# Shaping a nanobody against a YacL family protein

The target is a YacL family protein from Pseudoalteromonas. Its site combines strands bearing charged and hydrophobic side chains with an acidic stretch of loops and short helices.

Target sequence: MEYQFIRDPIAGLKVRISDEQALIARWLNEELDKSEVAELVARCHMMTKGQPAWVRLGNEIRFTLNADEALFEAHALFQEGDDISQYADDALELDDHGLVAGCGFEDFVALLMAWQAFIAGK

Starting nanobody: DVQLVESGGGLVQPGGSLRLSCAASESGFRFSLMAWYRQGPGEQRELVAVISGSGLTRYADSVKGRFTISRDNAKNMVYLLMSNLRPEDTAVYYCNRIRREPWGQGTQVTVSS

Structure prediction before any mutation:
Amino acid sequence: MEYQFIRDPIAGLKVRISDEQALIARWLNEELDKSEVAELVARCHMMTKGQPAWVRLGNEIRFTLNADEALFEAHALFQEGDDISQYADDALELDDHGLVAGCGFEDFVALLMAWQAFIAGK
Amino acid sequence: DVQLVESGGGLVQPGGSLRLSCAASESGFRFSLMAWYRQGPGEQRELVAVISGSGLTRYADSVKGRFTISRDNAKNMVYLLMSNLRPEDTAVYYCNRIRREPWGQGTQVTVSS
Repeated sequence: MEYQFIRDPIAGLKVRISDEQALIARWLNEELDKSEVAELVARCHMMTKGQPAWVRLGNEIRFTLNADEALFEAHALFQEGDDISQYADDALELDDHGLVAGCGFEDFVALLMAWQAFIAGK
Repeated sequence: DVQLVESGGGLVQPGGSLRLSCAASESGFRFSLMAWYRQGPGEQRELVAVISGSGLTRYADSVKGRFTISRDNAKNMVYLLMSNLRPEDTAVYYCNRIRREPWGQGTQVTVSS
């Protein structure tokens, strides 16, 4: 996973991640505050194999974490509502990169700790 | 670069059942948003069911309560259990990631008395 931390004088502290994992960047930038990042780092350090997955429902993104991986899924596709048959395979409104992302647990923890250090001014 | 192999289709009477299988060889399958599509004679391909990496599902209104999508991430398999089949379910069924090319050959389902 390749990412870049950005200090923008107007927009503030941001991370940019490659297109396939851009949803992870959006989640870090828009859905977690400093205290939540710290709590999640602590959770990762205490996570053991065999535990049920931990789920966090953000504003737009469902986060699922277990000892093997982190998974990010946009809410919109999975909420009850419109008939999905209108989203044909060529529908421009469905974008796999904007709907799901994921990475291994170790990569996720490394990213999260780097983000924590960055937003703390280090 | 996607290798998708659909199987399990056949001829079945109205009210019958079939289980379709999809073998996927793509790395990263565990994170992918997988779907079943179908294309009837002279029709456009339509989305039938979707399943996320964590097992969240959605269905077209025309199949709700009759079809069940599932996945086995350890085996890189996606399934579609079709029950109470109707003549209008007759189609070639395809498995794929959302908005991905190329398509497999599909598997023919024919519901006829």

Numbering runs sequentially along each chain and follows no antibody scheme. All structures and outcomes here are computed, so experiments might show something different.

## CDR1 and CDR2 at the strands

What happens when the starting design takes R30Y+G53A+L56K?

Predicted affinity is far lower. Originally, binder Arg30 forms a salt bridge with target Glu69, and binder Leu56 rests against target Arg62 and Phe78. Tyrosine removes a complementary charge and lysine may be repelled by Arg62, but the variant cannot be placed reliably on the target, so these explanations are tentative.

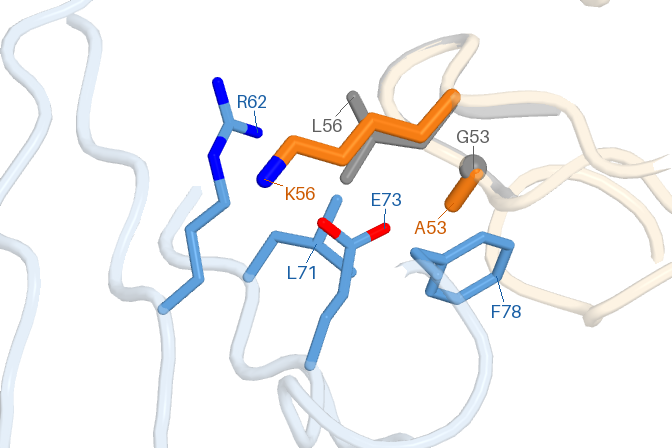
L56K and G53A, laid onto the earlier pose near target Arg62, Leu71, Glu73 and Phe78, with old side chains gray, new ones orange and target residues blue. The close-ups each come from a single predicted structure, whose polar contacts are dashed; the text follows the consensus of the predictions, so the two can differ.

## CDR3 and CDR2 across the site

How does I98F in CDR3 compare with the starting design?

It is expected to be a stronger binder and is carried forward. Binder Ile98 touches target Leu94, whereas Phe98 reaches target Leu77, Tyr87 and Leu99, suggesting that the ring fills this hydrophobic patch better. Nearby, binder Arg100 gains a salt bridge to target Asp96.

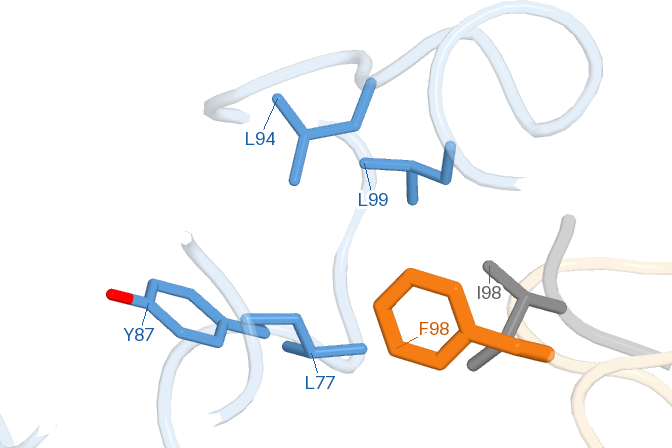
I98F among target Leu77, Tyr87, Leu94 and Leu99.

With Phe98 in place, what does L56N+T57I+Y59L do?

The variant is inferior by the score and is dropped. Binder Asn56 keeps leucine's contact with target Phe78 but loses Arg62, while the other two new side chains hardly engage the target. Binder Phe98 also loses target Leu77. Poorer packing may be responsible, though no single mutation can be blamed.

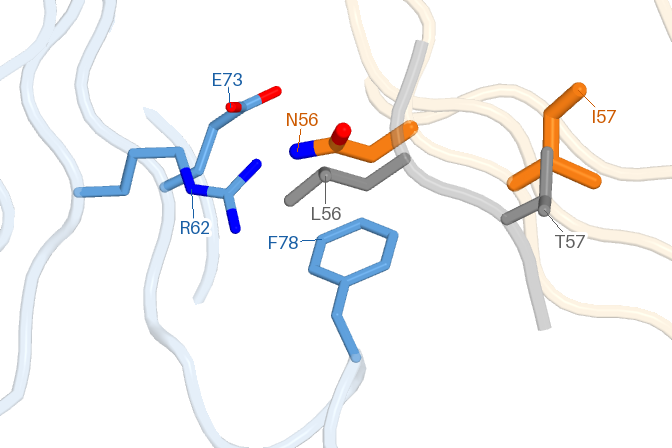
L56N and T57I near target Arg62, Glu73 and Phe78.

What is the effect of G53P in CDR2?

Predicted affinity is far higher, making this the best design so far. Binder Gly53 had a backbone hydrogen bond to target Glu73; proline instead lies against target Leu71 and Val100. Its ring probably helps by covering hydrophobic surface, and may also stiffen the loop. Binder Arg58 adds a hydrogen bond to the backbone of target Gly81.

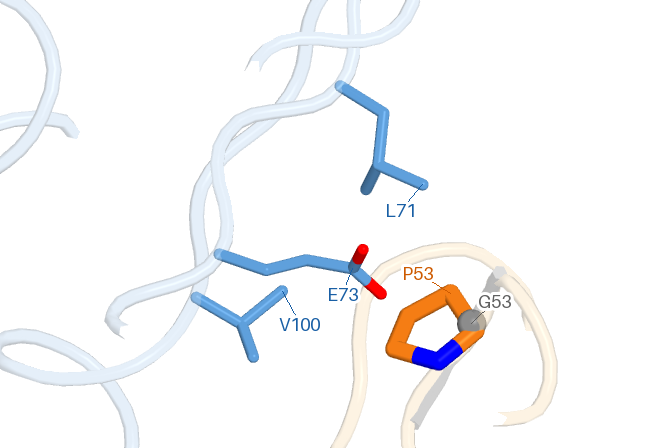
G53P beside target Leu71, Glu73 and Val100.

## Along the acidic loops and helices

How does R100Y fare on the design carrying Pro53 and Phe98?

The score is about the same, and the mutation is not kept. Binder Arg100 forms a salt bridge with target Asp96 and a hydrogen bond with target His97, while tyrosine finds no lasting partner. Those polar links may bring little net benefit, perhaps because water competes for them.

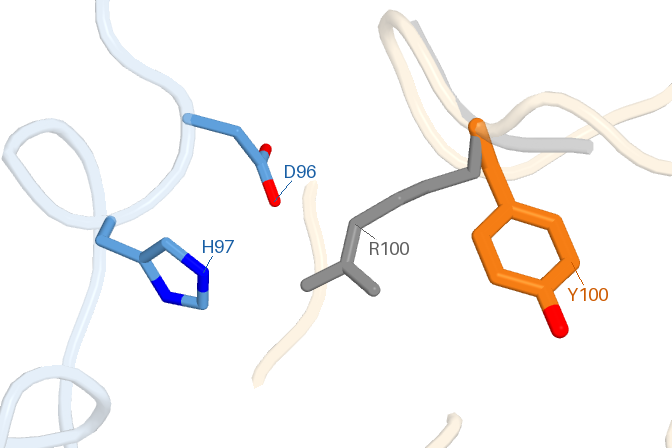
R100Y near target Asp96 and His97.

What follows from R58Q?

Predicted affinity is essentially unchanged, so the best design so far stands. Binder Arg58 hydrogen-bonds to the target backbone at Leu77, Gln79, Gly81 and Asp82; glutamine retains the bonds to Leu77 and Gln79. New bonds from the backbone of binder Tyr59 to that of target Ile84, and from binder Lys64 to the backbone of target Asp82, may compensate.

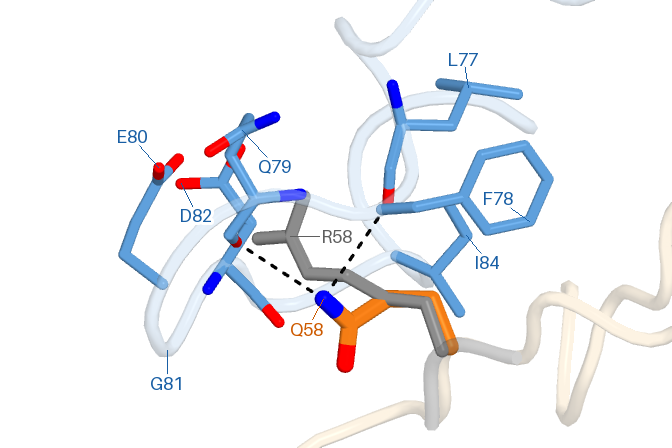
R58Q along target Leu77 through Asp82, and Ile84.

## Combinations spanning the CDRs

Where does R30L+F31L+L56Y leave the design?

It is expected to be a much weaker binder. Binder Leu30 loses the salt bridge to target Glu69. Binder Phe31 lay across target Glu69, Leu71, Gly102 and Cys103, but leucine reaches only Gly102. These CDR1 losses appear to outweigh a new hydrogen bond from binder Tyr56 to target Arg62.

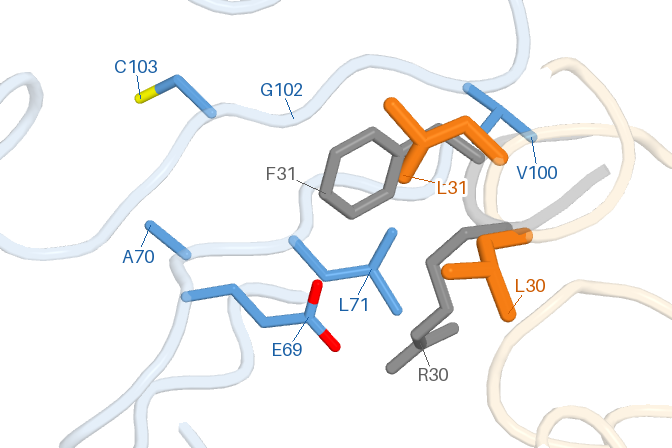
F31L and R30L near target Glu69, Leu71, Gly102 and Cys103.

How does T57F+R58Q+R99H compare with the best design so far?

It is superior by the score, and all three mutations are carried forward. Binder His99 keeps arginine's hydrogen bonds to the target backbone at Tyr87 and Leu94, loses the one at Leu92, and settles against target Ala88 and Asp95. With Gln58, the bonds from binder Tyr59 and Lys64 appear again, while binder Phe57 only grazes target Phe78. Since R58Q alone was neutral, histidine's fit is a plausible contributor, but its effect is not isolated.

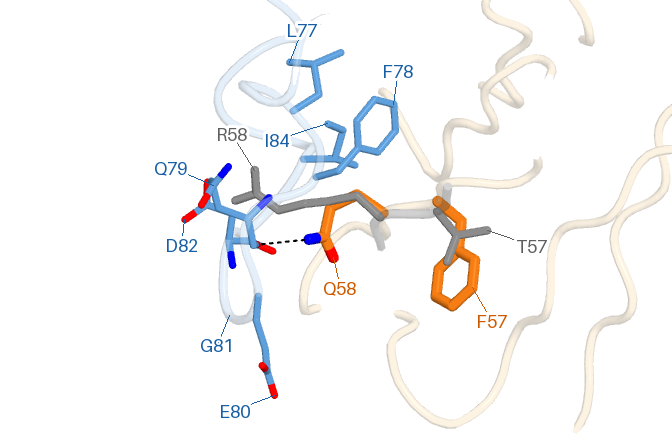
R58Q and T57F beside target Leu77 through Asp82, and Ile84.

What comes of adding F31N+S52N+R100K?

Predicted affinity is much lower. Binder Asn31 scarcely reaches the strand surface that phenylalanine covered, and binder Asn52 lacks serine's hydrogen bond to target Glu73. Binder Lys100 preserves the salt bridge to target Asp96 but loses target His97. Because position 100 tolerated tyrosine earlier, the other two mutations are likelier causes.

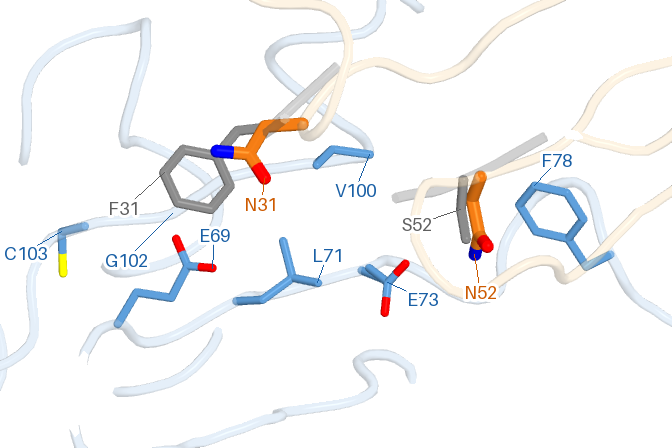
F31N and S52N near target Glu69, Leu71, Glu73 and Phe78.

How does the design respond to F31H+S54R+F98I?

This variant is far inferior by the score. Binder Ile98 gives up the ring's contacts with target Leu77, Leu94, Asp95 and Leu99, along with a backbone hydrogen bond to Asp96. Binder Arg54 gains a salt bridge to target Glu73 but brings positive charge close to target Arg62. Binder His31 hydrogen-bonds to target Glu69 and the Cys103 backbone, yet loses Leu71. Each mutation could contribute.

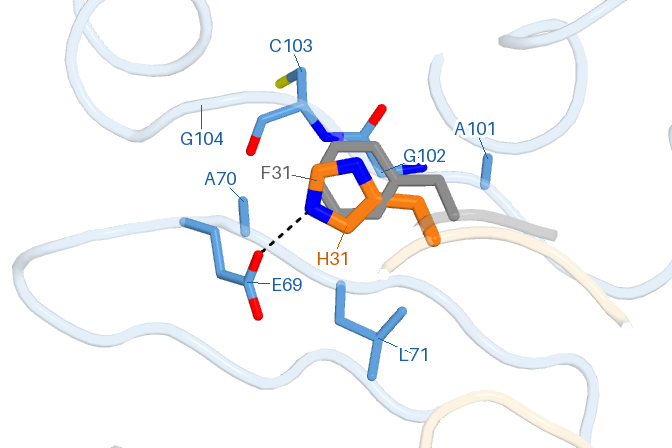
F31H beside target Glu69, Leu71, Gly102 and Cys103.

What does F31I+L33I+S52I do?

A far weaker binder is expected. The modelled complex is too uncertain for its contacts to explain why. The mutations replace the binder's Phe31 ring, its Leu33 against target Phe78, Asp96 and Leu99, and its Ser52 hydroxyl, whose bond to target Glu73 an isoleucine side chain cannot make.

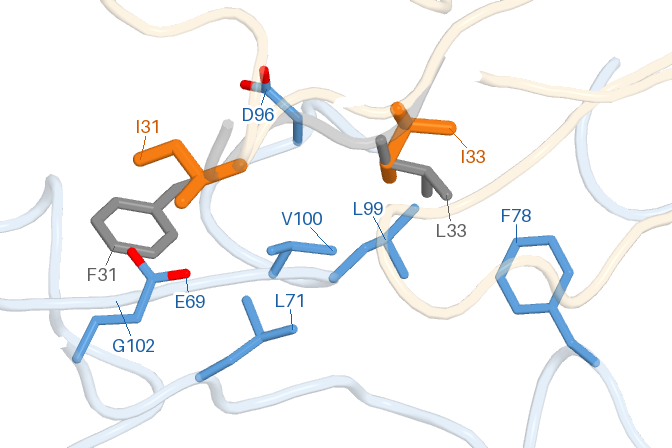
L33I and F31I with target Glu69, Leu71, Phe78, Asp96 and Leu99.

## CDR1 and its surroundings

What difference does S32T make?

Predicted affinity stays about level, and serine is retained. Either side chain at binder position 32 only brushes target Asp96 and Val100, so the added methyl group seems to have little to engage. Neighboring binder Leu33 loses contact with target Phe78 at no evident cost.

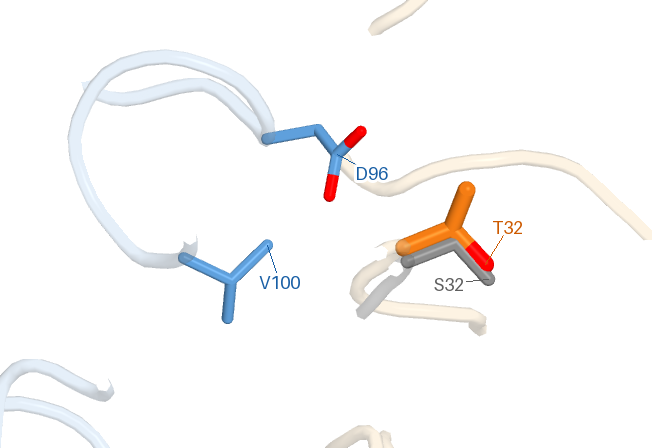
S32T near target Asp96 and Val100.

How does F31H perform on its own?

It is expected to be a weaker binder. Binder His31 hydrogen-bonds to target Glu69 and still meets Gly102, but no longer covers Leu71 or Cys103. A smaller, more polar ring apparently cannot replace phenylalanine's broad nonpolar contact, even with an added hydrogen bond.

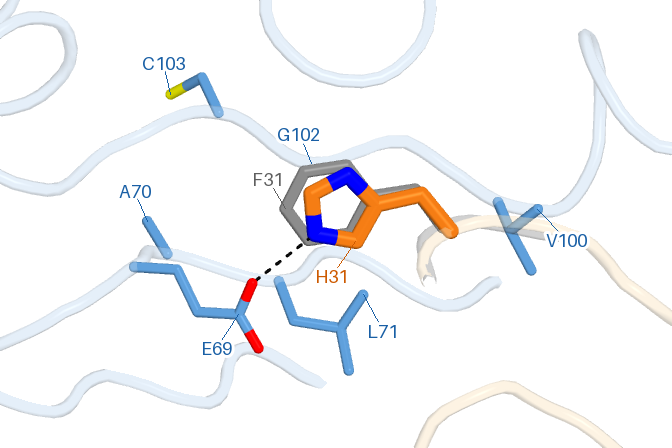
F31H with target Glu69, Leu71, Val100, Gly102 and Cys103.

What is the outcome of F31L+L56Y+F57Y?

By the score, it is greatly inferior. Binder Leu31 again meets only target Gly102, and binder Tyr56 again hydrogen-bonds to target Arg62. Binder Tyr57 remains at the margin, and the backbone bond between binder Tyr59 and target Ile84 disappears. Losing the ring at position 31 probably accounts for part of the decline.

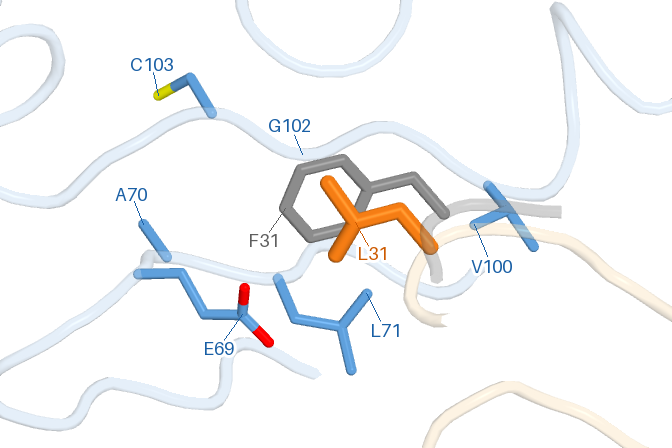
F31L near target Glu69, Leu71, Gly102 and Cys103.

What happens with R30G+F31L+S32G?

The variant has far lower predicted affinity. Binder positions 30 and 31 both lose steady contact with the target, including the salt bridge to Glu69. The glycines may make CDR1 more flexible, which could explain why leucine now misses even target Gly102.

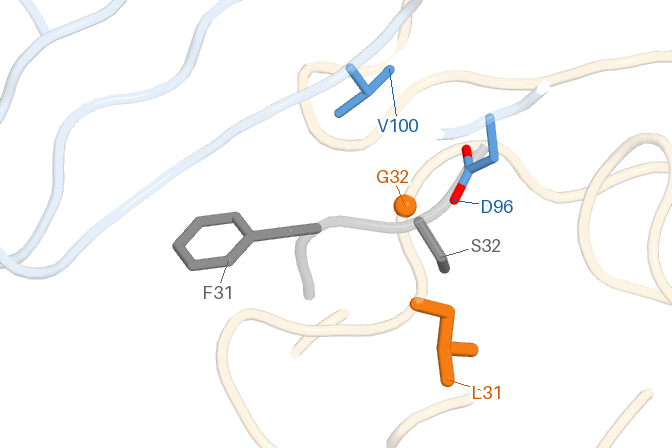
F31L and S32G near target Asp96 and Val100, with the old binder laid onto the new pose.

How does F31I fare alone?

Predicted affinity is lower, so phenylalanine stays. Binder Ile31 touches target Gly102 but loses Glu69, Leu71 and Cys103. Hydrophobicity alone seems insufficient here, as a branched aliphatic side chain lacks the reach and flat face of the ring.

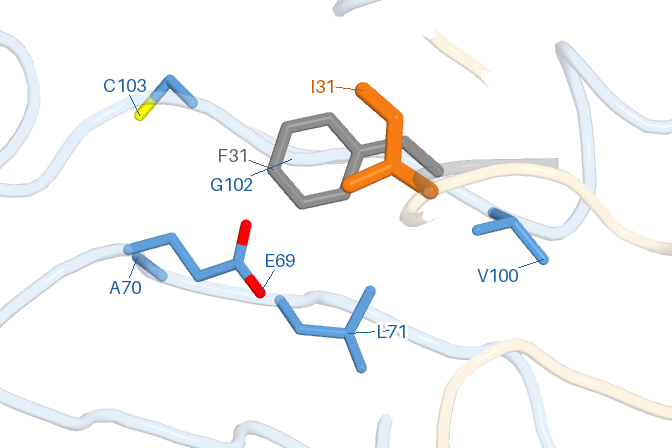
F31I beside target Glu69, Leu71, Gly102 and Cys103.

## The whole interface

The best design overall carries G53P+T57F+R58Q+I98F+R99H. It is expected to be a much stronger binder than the starting nanobody, and its interface is predicted with confidence.

Final sequence: DVQLVESGGGLVQPGGSLRLSCAASESGFRFSLMAWYRQGPGEQRELVAVISPSGLFQYADSVKGRFTISRDNAKNMVYLLMSNLRPEDTAVYYCNRFHREPWGQGTQVTVSS

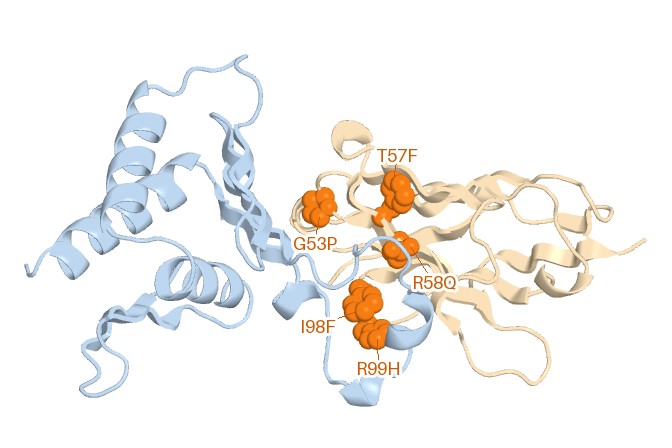
The final complex, with the target pale blue, the binder pale orange and side chains that differ from the start as orange spheres.

The predictions favor a binder that covers the target's hydrophobic patches with rings. Binder Phe31 spans the strands around target Leu71 and Cys103, binder Pro53 sits against target Leu71 and Val100, and binder Phe98 lies among target Leu77, Leu94 and Leu99. Single mutations support each of these choices.

Around them, the favored design uses polar side chains: binder Ser52 and Ser54 for target Glu73, binder Arg30 for target Glu69, and binder Gln58 and His99 for the target backbone. The evidence for these is less direct, since it comes from combined mutations. Binder positions 32, 58 and 100 each tolerate the single replacement tried, so even this acidic target does not appear to need every arginine.

The predictions argue against replacing binder Phe31 with a smaller aliphatic or more polar residue. More tentatively, they disfavor glycines in CDR1, positive charge beside target Arg62, and giving up hydrophobic coverage to gain a hydrogen bond.